The target is a bacterial ribosomal subunit interface protein. Its binding site combines helix, strand and loop residues in a patch of aromatic and aliphatic side chains, accompanied by polar and charged ones.

Target sequence: MEIKYFAKNFQLTPQIEDYIDKKINKFLRLSKRILRARVELDFDPQFRDNKNFKVEIKLEVPGKDLCAVCQAKDLPLALDGVEKKMRAQLTDYKEKFIQKRRIKKEI

Starting design, an 88-residue minibinder: QNYKEIPLSQFEQKDFTNSKEVRDNLNFLQAMGGESATPRKDGRLRINFNDGDIAIFKVIDGDLVLVEPSDDRVKDIAREGKIKFLNQ

This is the structural model for those sequences.
């Protein structure tokens, strides 16, 4: 699985990519249906409440794209928030696959 | 000399940011919660983190090296970024 990284208003470096890759690969391995992942970082000192880091992850899965966004005071916290949201979406996606297969069987 | 504390998001000091390796390490520290840096003589840099931690770094041969970590959290951050420790 290939992960593409993008950054706005922030210098993206191999160290940051390696950190993100290490942190998110743990939960992305739980789904073999993920075709591609896109990670976008944004830093803006004008964001409210000193939540200056924004992380967006977009996952391409069969039939749709899943997207999660989180802002936090640093990258680790923003990634924790995105992981939590993305795990919920992946669980919902899997449940719809299982339900779809049960309906097919009955027909 | 009186060195000002500068937000890492605005840190542009020629003696430090001429090196790509140093710029990359400072960006990583900023992402991991580094808020500001105070440059010192002899290539040292004091960095304040968002949890109150403070650490001293030094530029050696164009690379940023951790000299005085405040605690294990800063050590862990440096390891994640493959930032060298002094005398390792």
């Amino acid at each position: 699985m290939e992960i593409k990284y993008f950054a706005k208003n922030f210098q993206l470096t191999p160290q940051i990519e390696d950190y993100i890759d290490k942190k998110i690969n743990k939960f992305l391995r739980l789904s073999k249906r993920i075709l591609r992942a896109r990670v976008e970082l944004d830093f803006d000192p004008q964001f409210r409440d000193n939540k200056n880091f924004k992380v967006e992850i977009k996952l391409e899965v069969p039939g749709k794209d899943l997207c999660a966004v989180c802002q936090a005071k640093d990258l680790p916290l923003a990634l924790d928030g995105v992981e939590k949201k993305m795990r919920a979406q992946l669980t919902d996606y899997k449940e719809k696959f299982i339900q779809k297969r049960r309906i097919k069987k009955e027909i | 000399q009186n060195y000002k504390e500068i937000p890492l998001s605005q840190f542009e000091q020629k003696d430090f940011t001429n090196s790509k390796e140093v710029r990359d390490n400072l960006n990583f520290l900023q992402a991991m919660g580094g808020e500001s840096a105070t440059p010192r003589k002899d290539g040292r840099l004091r960095i304040n983190f968002n949890d109150g931690d403070i650490a001293i770094f030094k530029v050696i041969d164009g690379d940023l090296v951790l000299v005085e970590p405040s605690d294990d959290r800063v050590k862990d951050i440096a390891r994640e970024g493959k930032i060298k420790f002094l005398n390792q």

All structures and effects on binding described here are computed, and none has been measured.

Initially, the binder's first helix supplies most of the interface. Its Phe28 rests on target Gln15 and Ile16, Ala31 on target Phe10, Phe53 and Leu75, and Met32 on target Tyr19 and Pro76. Each variant is made from the best design so far, the incumbent, and compared with it.

The first variant combines A31T and K82F. Besides its nonpolar contacts, binder Ala31 shares a backbone hydrogen bond with target Leu75, while loop residue Lys82 grazes target Asp18. With both in place, the binder is predicted to underperform the incumbent by a wide margin. No reliable bound arrangement emerges. Branched threonine may not fit where the two backbones meet, although the substitutions are not tested separately.

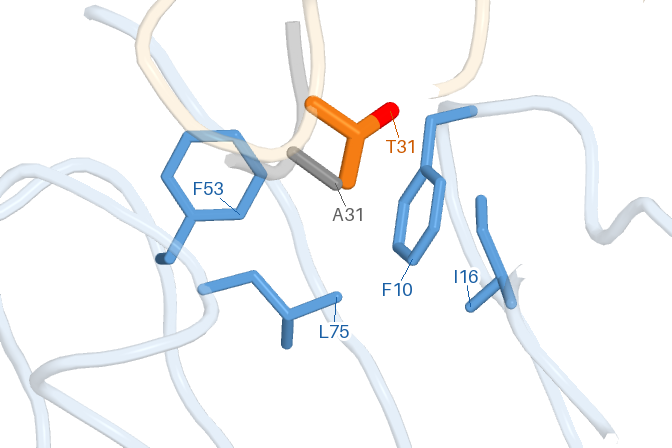
A31T, with the old side chain in gray, the new one in orange, and target Phe10, Ile16, Phe53 and Leu75 in blue. In every panel, a dashed line is a polar contact in that particular model; the text goes by what most predictions agree on, which may be fewer bonds.

Q30L replaces a first-helix glutamine that lightly brushes target Phe10, Phe43 and Phe53. For this binder, the substitution is predicted to help binding, and it is carried forward. Leu30 settles against target Phe43, probably because a nonpolar side chain suits these aromatic rings better than an amide does.

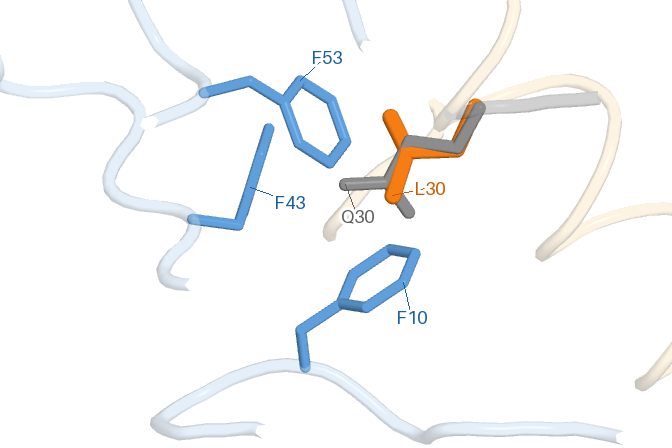
Q30L beside target Phe10, Phe43 and Phe53.

A31R and N50W alter the alanine bonded to target Leu75 and a loop asparagine that contacts target Lys73 and hydrogen-bonds to Asp74. In the modelled complex, the pair is a strongly affinity-reducing change. The binder can no longer be placed with confidence. Both replacements are bulky, so either could crowd the interface.

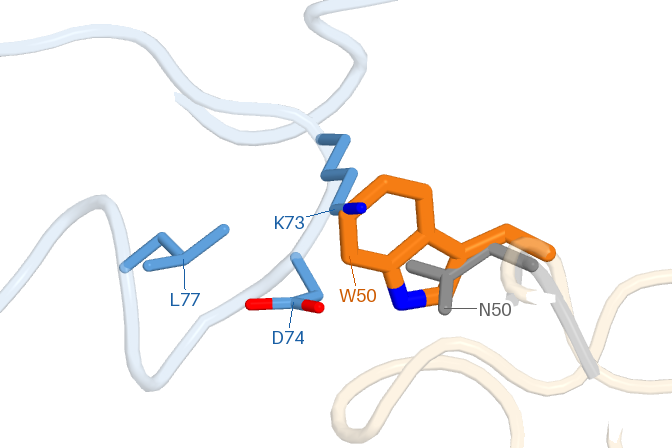
N50W, overlaid on the earlier design's pose, with target Lys73, Asp74 and Leu77.

S9Y and K82Y change two binder loops: Ser9 lies against target Phe43, and Lys82 now has no persistent partner. Following these substitutions, the complex shows improved predicted binding, and both are kept. Tyr9 spans target Phe43 and Pro45, while Tyr82 lies against target Asp18 and hydrogen-bonds to it. The rings plausibly extend the contact surface, though their separate shares are unresolved here.

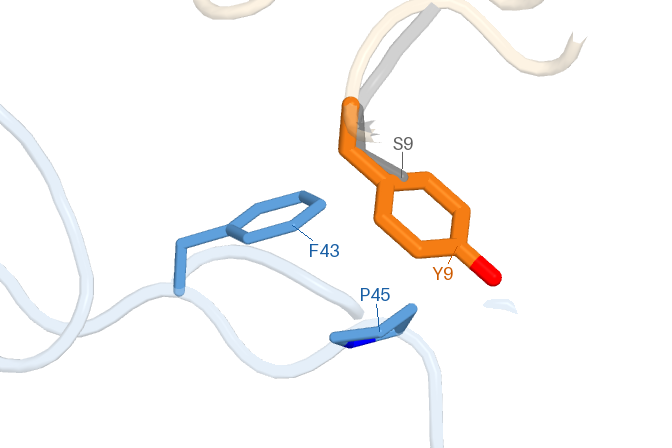
S9Y beside target Phe43 and Pro45.

V65F changes a strand residue with no lasting target contact, and E80K a second-helix glutamate that touches target Tyr19 and forms a salt bridge with Lys22. Together they are expected to leave binding about as it is, so the incumbent stays. Phe65 finds no partner, and Lys80 keeps only the Tyr19 contact. Binder Tyr82 gains a hydrogen bond to target Lys22 and binder Ala31 reaches target Ile16, perhaps offsetting the lost bridge.

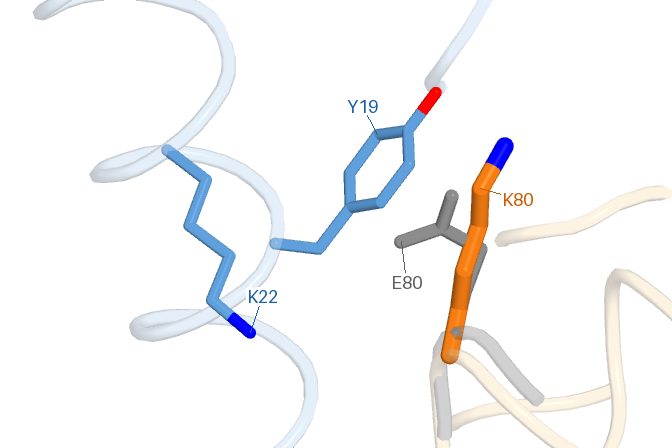
E80K with target Tyr19 and Lys22.

R73Y replaces a second-helix arginine that, in the incumbent, forms a salt bridge with target Asp74. With R73Y in place, the binder is predicted to underperform the incumbent. Tyr73 merely skims target Pro76, apparently a poor exchange for a complementary charge.

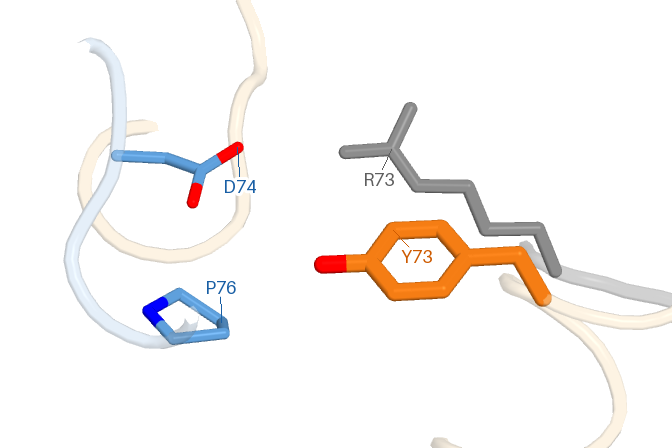
R73Y with target Asp74 and Pro76.

D24N removes the charge from a first-helix residue resting on target Thr13. For this binder, the substitution is computed to be roughly binding-neutral and is not retained. Asn24 makes only faint contact with target Gln11, Thr13 and Gln15, suggesting that neither the charge nor the original contact contributes much.

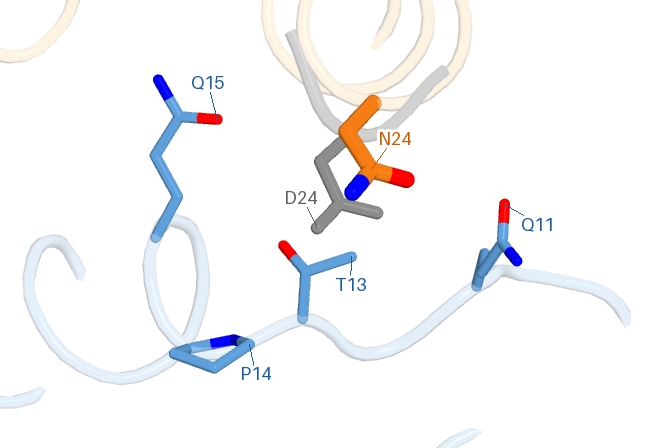
D24N near target Gln11, Thr13, Pro14 and Gln15.

Y9D exchanges the loop tyrosine on target Phe43 and Pro45 for aspartate. For the binder in complex with the target, this is a predicted affinity-reducing change. Asp9 still meets Phe43 but loses Pro45. A short, charged side chain probably covers this nonpolar surface poorly, which supports a useful role for the tyrosine.

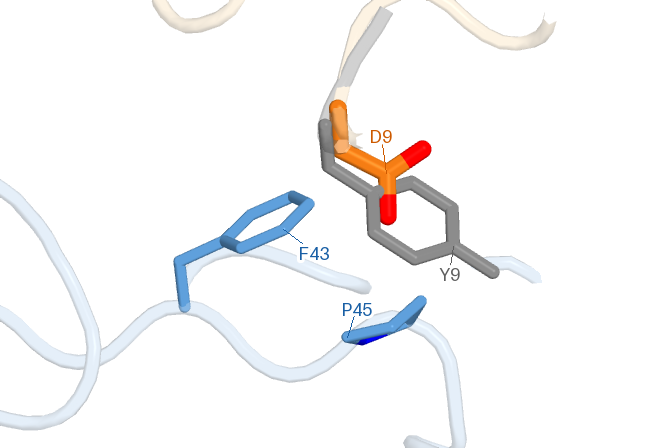
Y9D beside target Phe43 and Pro45.

N27L is paired with E80K. In the first helix, Asn27 touches target Phe10 and hydrogen-bonds to the Gln11 backbone; binder Glu80 engages target Tyr19 and Lys22. Following the substitutions, the modelled complex shows improved binding, and this variant becomes the incumbent. Leu27 lies across target Phe10, Gln11 and Thr13, and Lys80 stays on Tyr19. Binder Arg23 and Tyr82 gain hydrogen bonds to target Gln11 and Lys22, respectively, while binder Ala31 loses target Phe10 and binder Arg73 loses its salt bridge. Since E80K earlier appeared in a neutral pair, leucine packing is a plausible source of the gain, but it is not isolated.

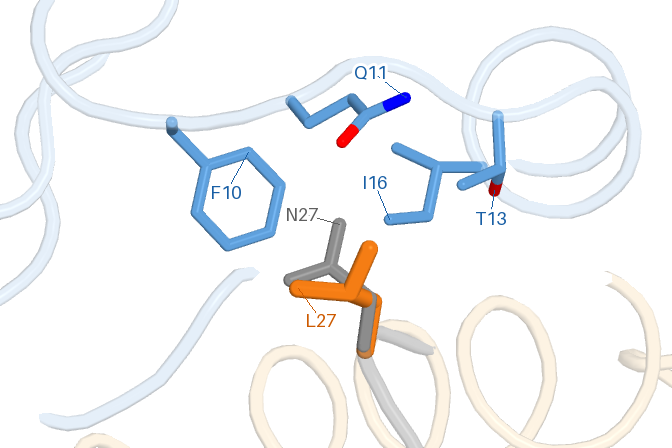
N27L with target Phe10, Gln11, Thr13 and Ile16.

L30Y enlarges the helix residue lying against target Phe10 and Phe43. This aromatic substitution in the binder is predicted to weaken binding to the target. Tyr30 keeps Phe43 but trades Phe10 for Phe53, and binder Arg23 loses its hydrogen bond to target Gln11. The rigid ring may fit the aromatic cluster less well than leucine does.

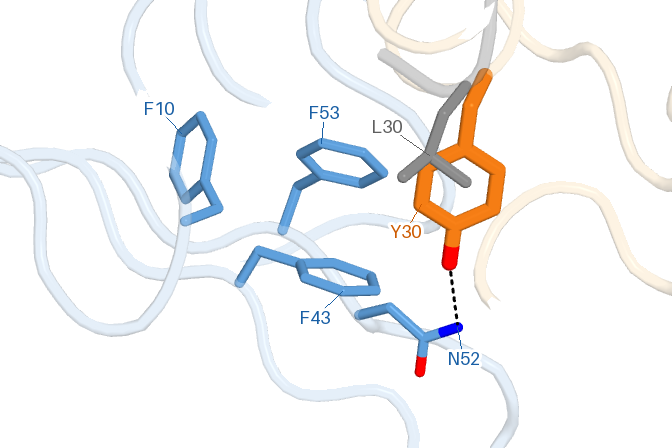
L30Y among target Phe10, Phe43, Asn52 and Phe53.

L30A and A31G shorten adjacent helix residues, Leu30 on target Phe10 and Phe43, and Ala31 on target Ile16, Phe53 and Leu75. With both in place, the binder is predicted to fall far below the incumbent. Ala30 only grazes Phe53, Gly31 retains just the backbone hydrogen bond, and binder Leu27 loses Phe10. The pair probably leaves the hydrophobic centre underfilled.

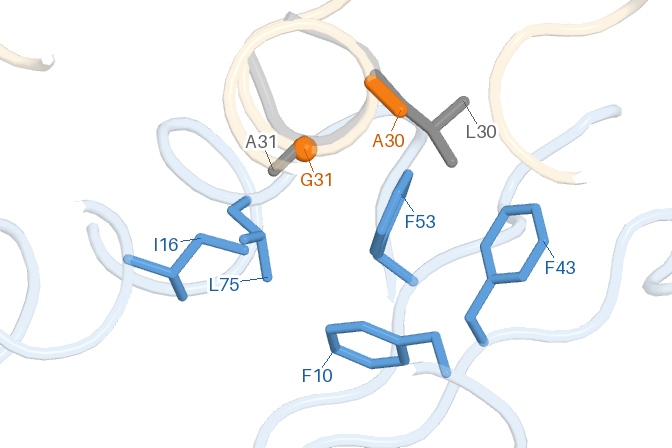
A31G and L30A with target Phe10, Ile16, Phe43, Phe53 and Leu75.

Y9V and F28N replace two binder rings, Tyr9 on target Phe43 and Pro45, and Phe28 on target Gln15, Ile16 and Tyr19. For this binder, the combination is expected to hinder binding severely. No dependable pose is obtained. A small polar residue at 28 could undo the helix's packing, although valine at 9 may also contribute.

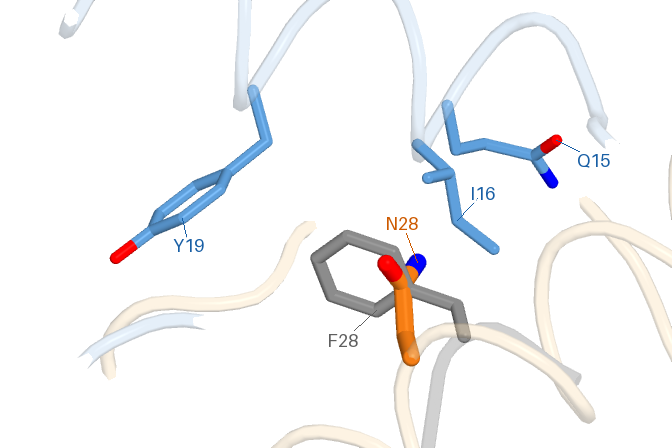
F28N, overlaid on the earlier design's pose, with target Gln15, Ile16 and Tyr19.

L27A and G33R alter the leucine covering target Phe10, Gln11 and Thr13 and a loop glycine that just reaches target Asp74. In the computed complex, this variant sharply reduces affinity. Its placement is uncertain, so contacts cannot explain the result. Lost leucine packing and lost glycine flexibility just beyond the helix are both possible causes.

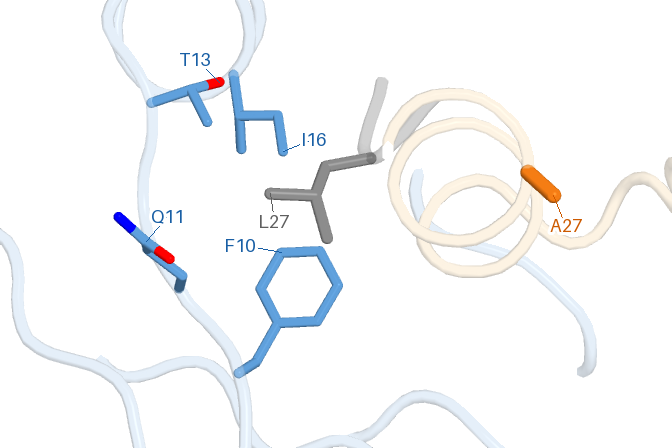
L27A, overlaid on the earlier design's pose, with target Phe10, Gln11, Thr13 and Ile16.

R23H and Y82S change first-helix Arg23, hydrogen-bonded to target Gln11, and loop Tyr82, hydrogen-bonded to target Asp18 and Lys22. Following both, the complex shows essentially unchanged predicted binding, and the incumbent stands. His23 scarcely reaches Gln11, and Ser82 has no stable contact. These hydrogen bonds seem dispensable, perhaps because water satisfies the same groups about as well.

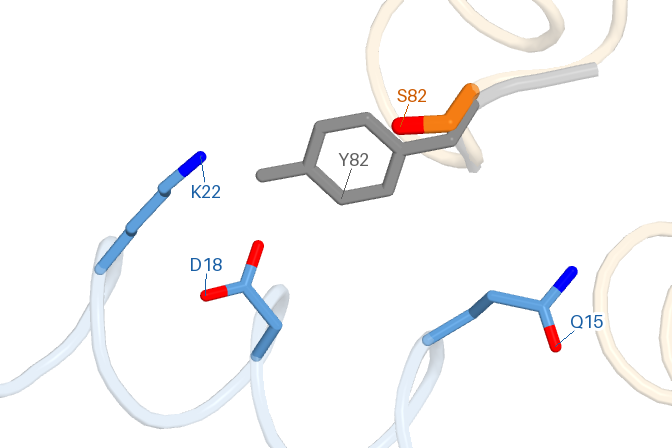
Y82S near target Gln15, Asp18 and Lys22.

A31R, this time alone, replaces the alanine set against target Ile16, Phe53 and Leu75. This substitution in the binder is predicted to weaken binding greatly. No credible bound pose remains. With the backbones close enough to hydrogen-bond, there is probably room for a methyl group but not for a long, charged side chain. A31R could therefore account for the earlier result with N50W.

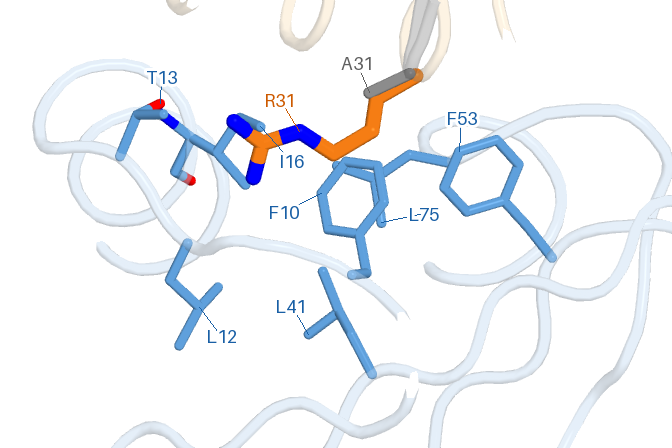
A31R, overlaid on the earlier design's pose, with target Phe10, Leu12, Thr13, Ile16, Leu41, Phe53 and Leu75.

Y9I and F28K revisit the tyrosine on target Phe43 and Pro45 and the phenylalanine on target Gln15, Ile16 and Tyr19. With these in place, the binder is predicted to underperform the incumbent heavily. The complex has no well-defined arrangement. Burying a lysine charge near Ile16 would probably be costly, but position 9 again changes too.

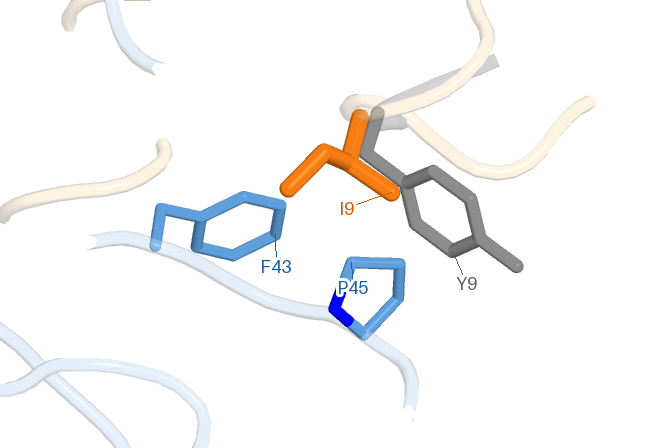
Y9I, overlaid on the earlier design's pose, with target Phe43 and Pro45.

R23V replaces the helix arginine that hydrogen-bonds to target Gln11. For this binder, it is modelled as about binding-neutral and is not adopted. Val23 makes no sustained contact, a further sign that the bond adds little.

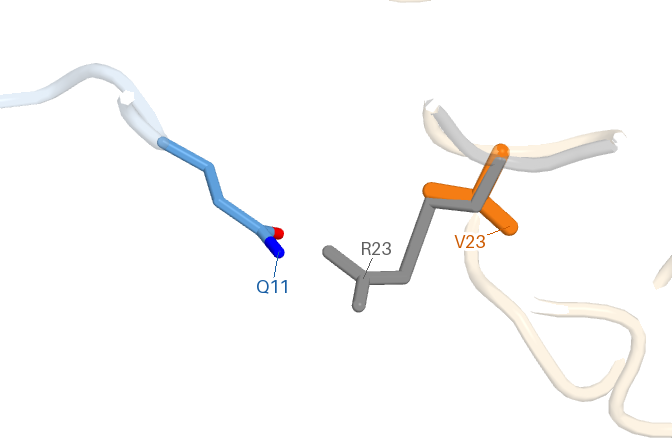
R23V beside target Gln11.

R23P and Y82F alter the binder's hydrogen-bond partners for target Gln11 and for target Asp18 and Lys22, respectively. For the bound complex, the variant is predicted to be strongly affinity-reducing. Neither new residue holds a contact, binder Leu27 leaves target Phe10, and binder Lys80 leaves target Tyr19. Histidine and valine at 23 and serine at 82 are tolerated, so lost hydrogen bonds are an unlikely explanation. Proline may distort the first helix, though an effect of Phe82 is not excluded.

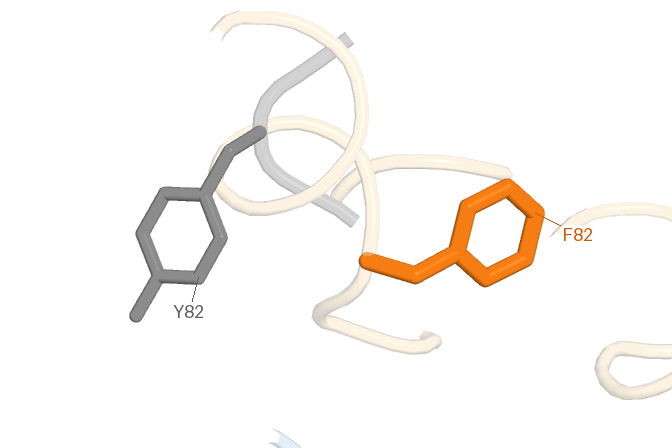
Y82F, with the old binder overlaid on the new pose and no target residue near enough to draw.

Y9F and L30Y change the loop tyrosine on target Phe43 and Pro45 and the helix leucine on target Phe10 and Phe43. Following these substitutions, the complex shows impaired predicted binding. Phe9 preserves both contacts, and Tyr30 adds target Phe53, but binder Leu27 loses Phe10. The outcome resembles that of L30Y alone, suggesting that the larger ring disturbs neighbouring packing despite its own contacts.

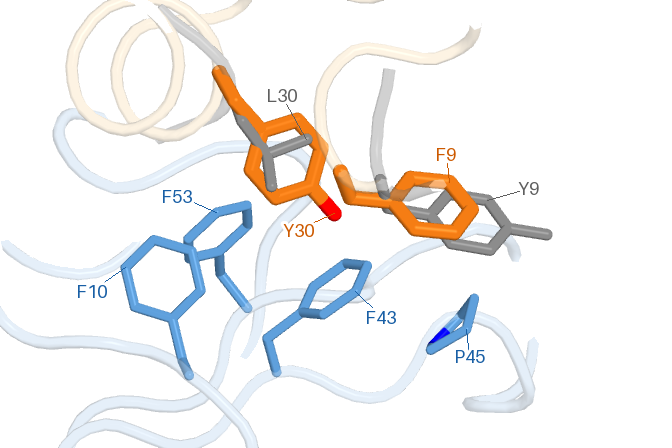
L30Y and Y9F with target Phe10, Phe43, Pro45 and Phe53.

The best design overall carries S9Y, N27L, Q30L, E80K and K82Y. It is predicted to bind far better than the starting design, with a confidently modelled interface.

Final sequence: QNYKEIPLYQFEQKDFTNSKEVRDNLLFLLAMGGESATPRKDGRLRINFNDGDIAIFKVIDGDLVLVEPSDDRVKDIARKGYIKFLNQ

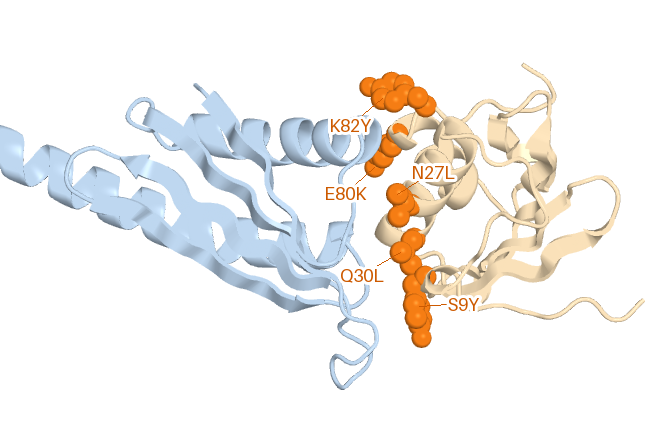
The whole final complex, with the target in pale blue, the binder in pale orange and side chains that differ from the start as orange spheres.

The predictions favor a binder whose first helix presents a closely fitted nonpolar face. Position 31 calls for alanine, which meets target Ile16, Phe53 and Leu75 beside a backbone hydrogen bond; arginine there is highly unfavorable, as are paired variants containing threonine or glycine. Leucines at 27 and 30 cover the target's Phe10 loop and Phe43, and Phe28 lies on target Gln15, Ile16 and Tyr19, although the evidence for 27 and 28 comes only from paired substitutions. An aromatic residue at 9 extends the interface over target Phe43 and Pro45. Binder Asn25, Met32 and Asn50 also make contacts, but their individual importance is untested.

Polar contacts from binder positions 23, 24 and 82 appear to matter less, and neither charge at 80 is clearly preferred. Arginine is favored over tyrosine at 73, although its salt bridge is absent from the final complex. The predictions argue against tyrosine at 30 and aspartate at 9 and, less directly, against trimming the central nonpolar side chains, making position 28 polar or placing proline in the first helix.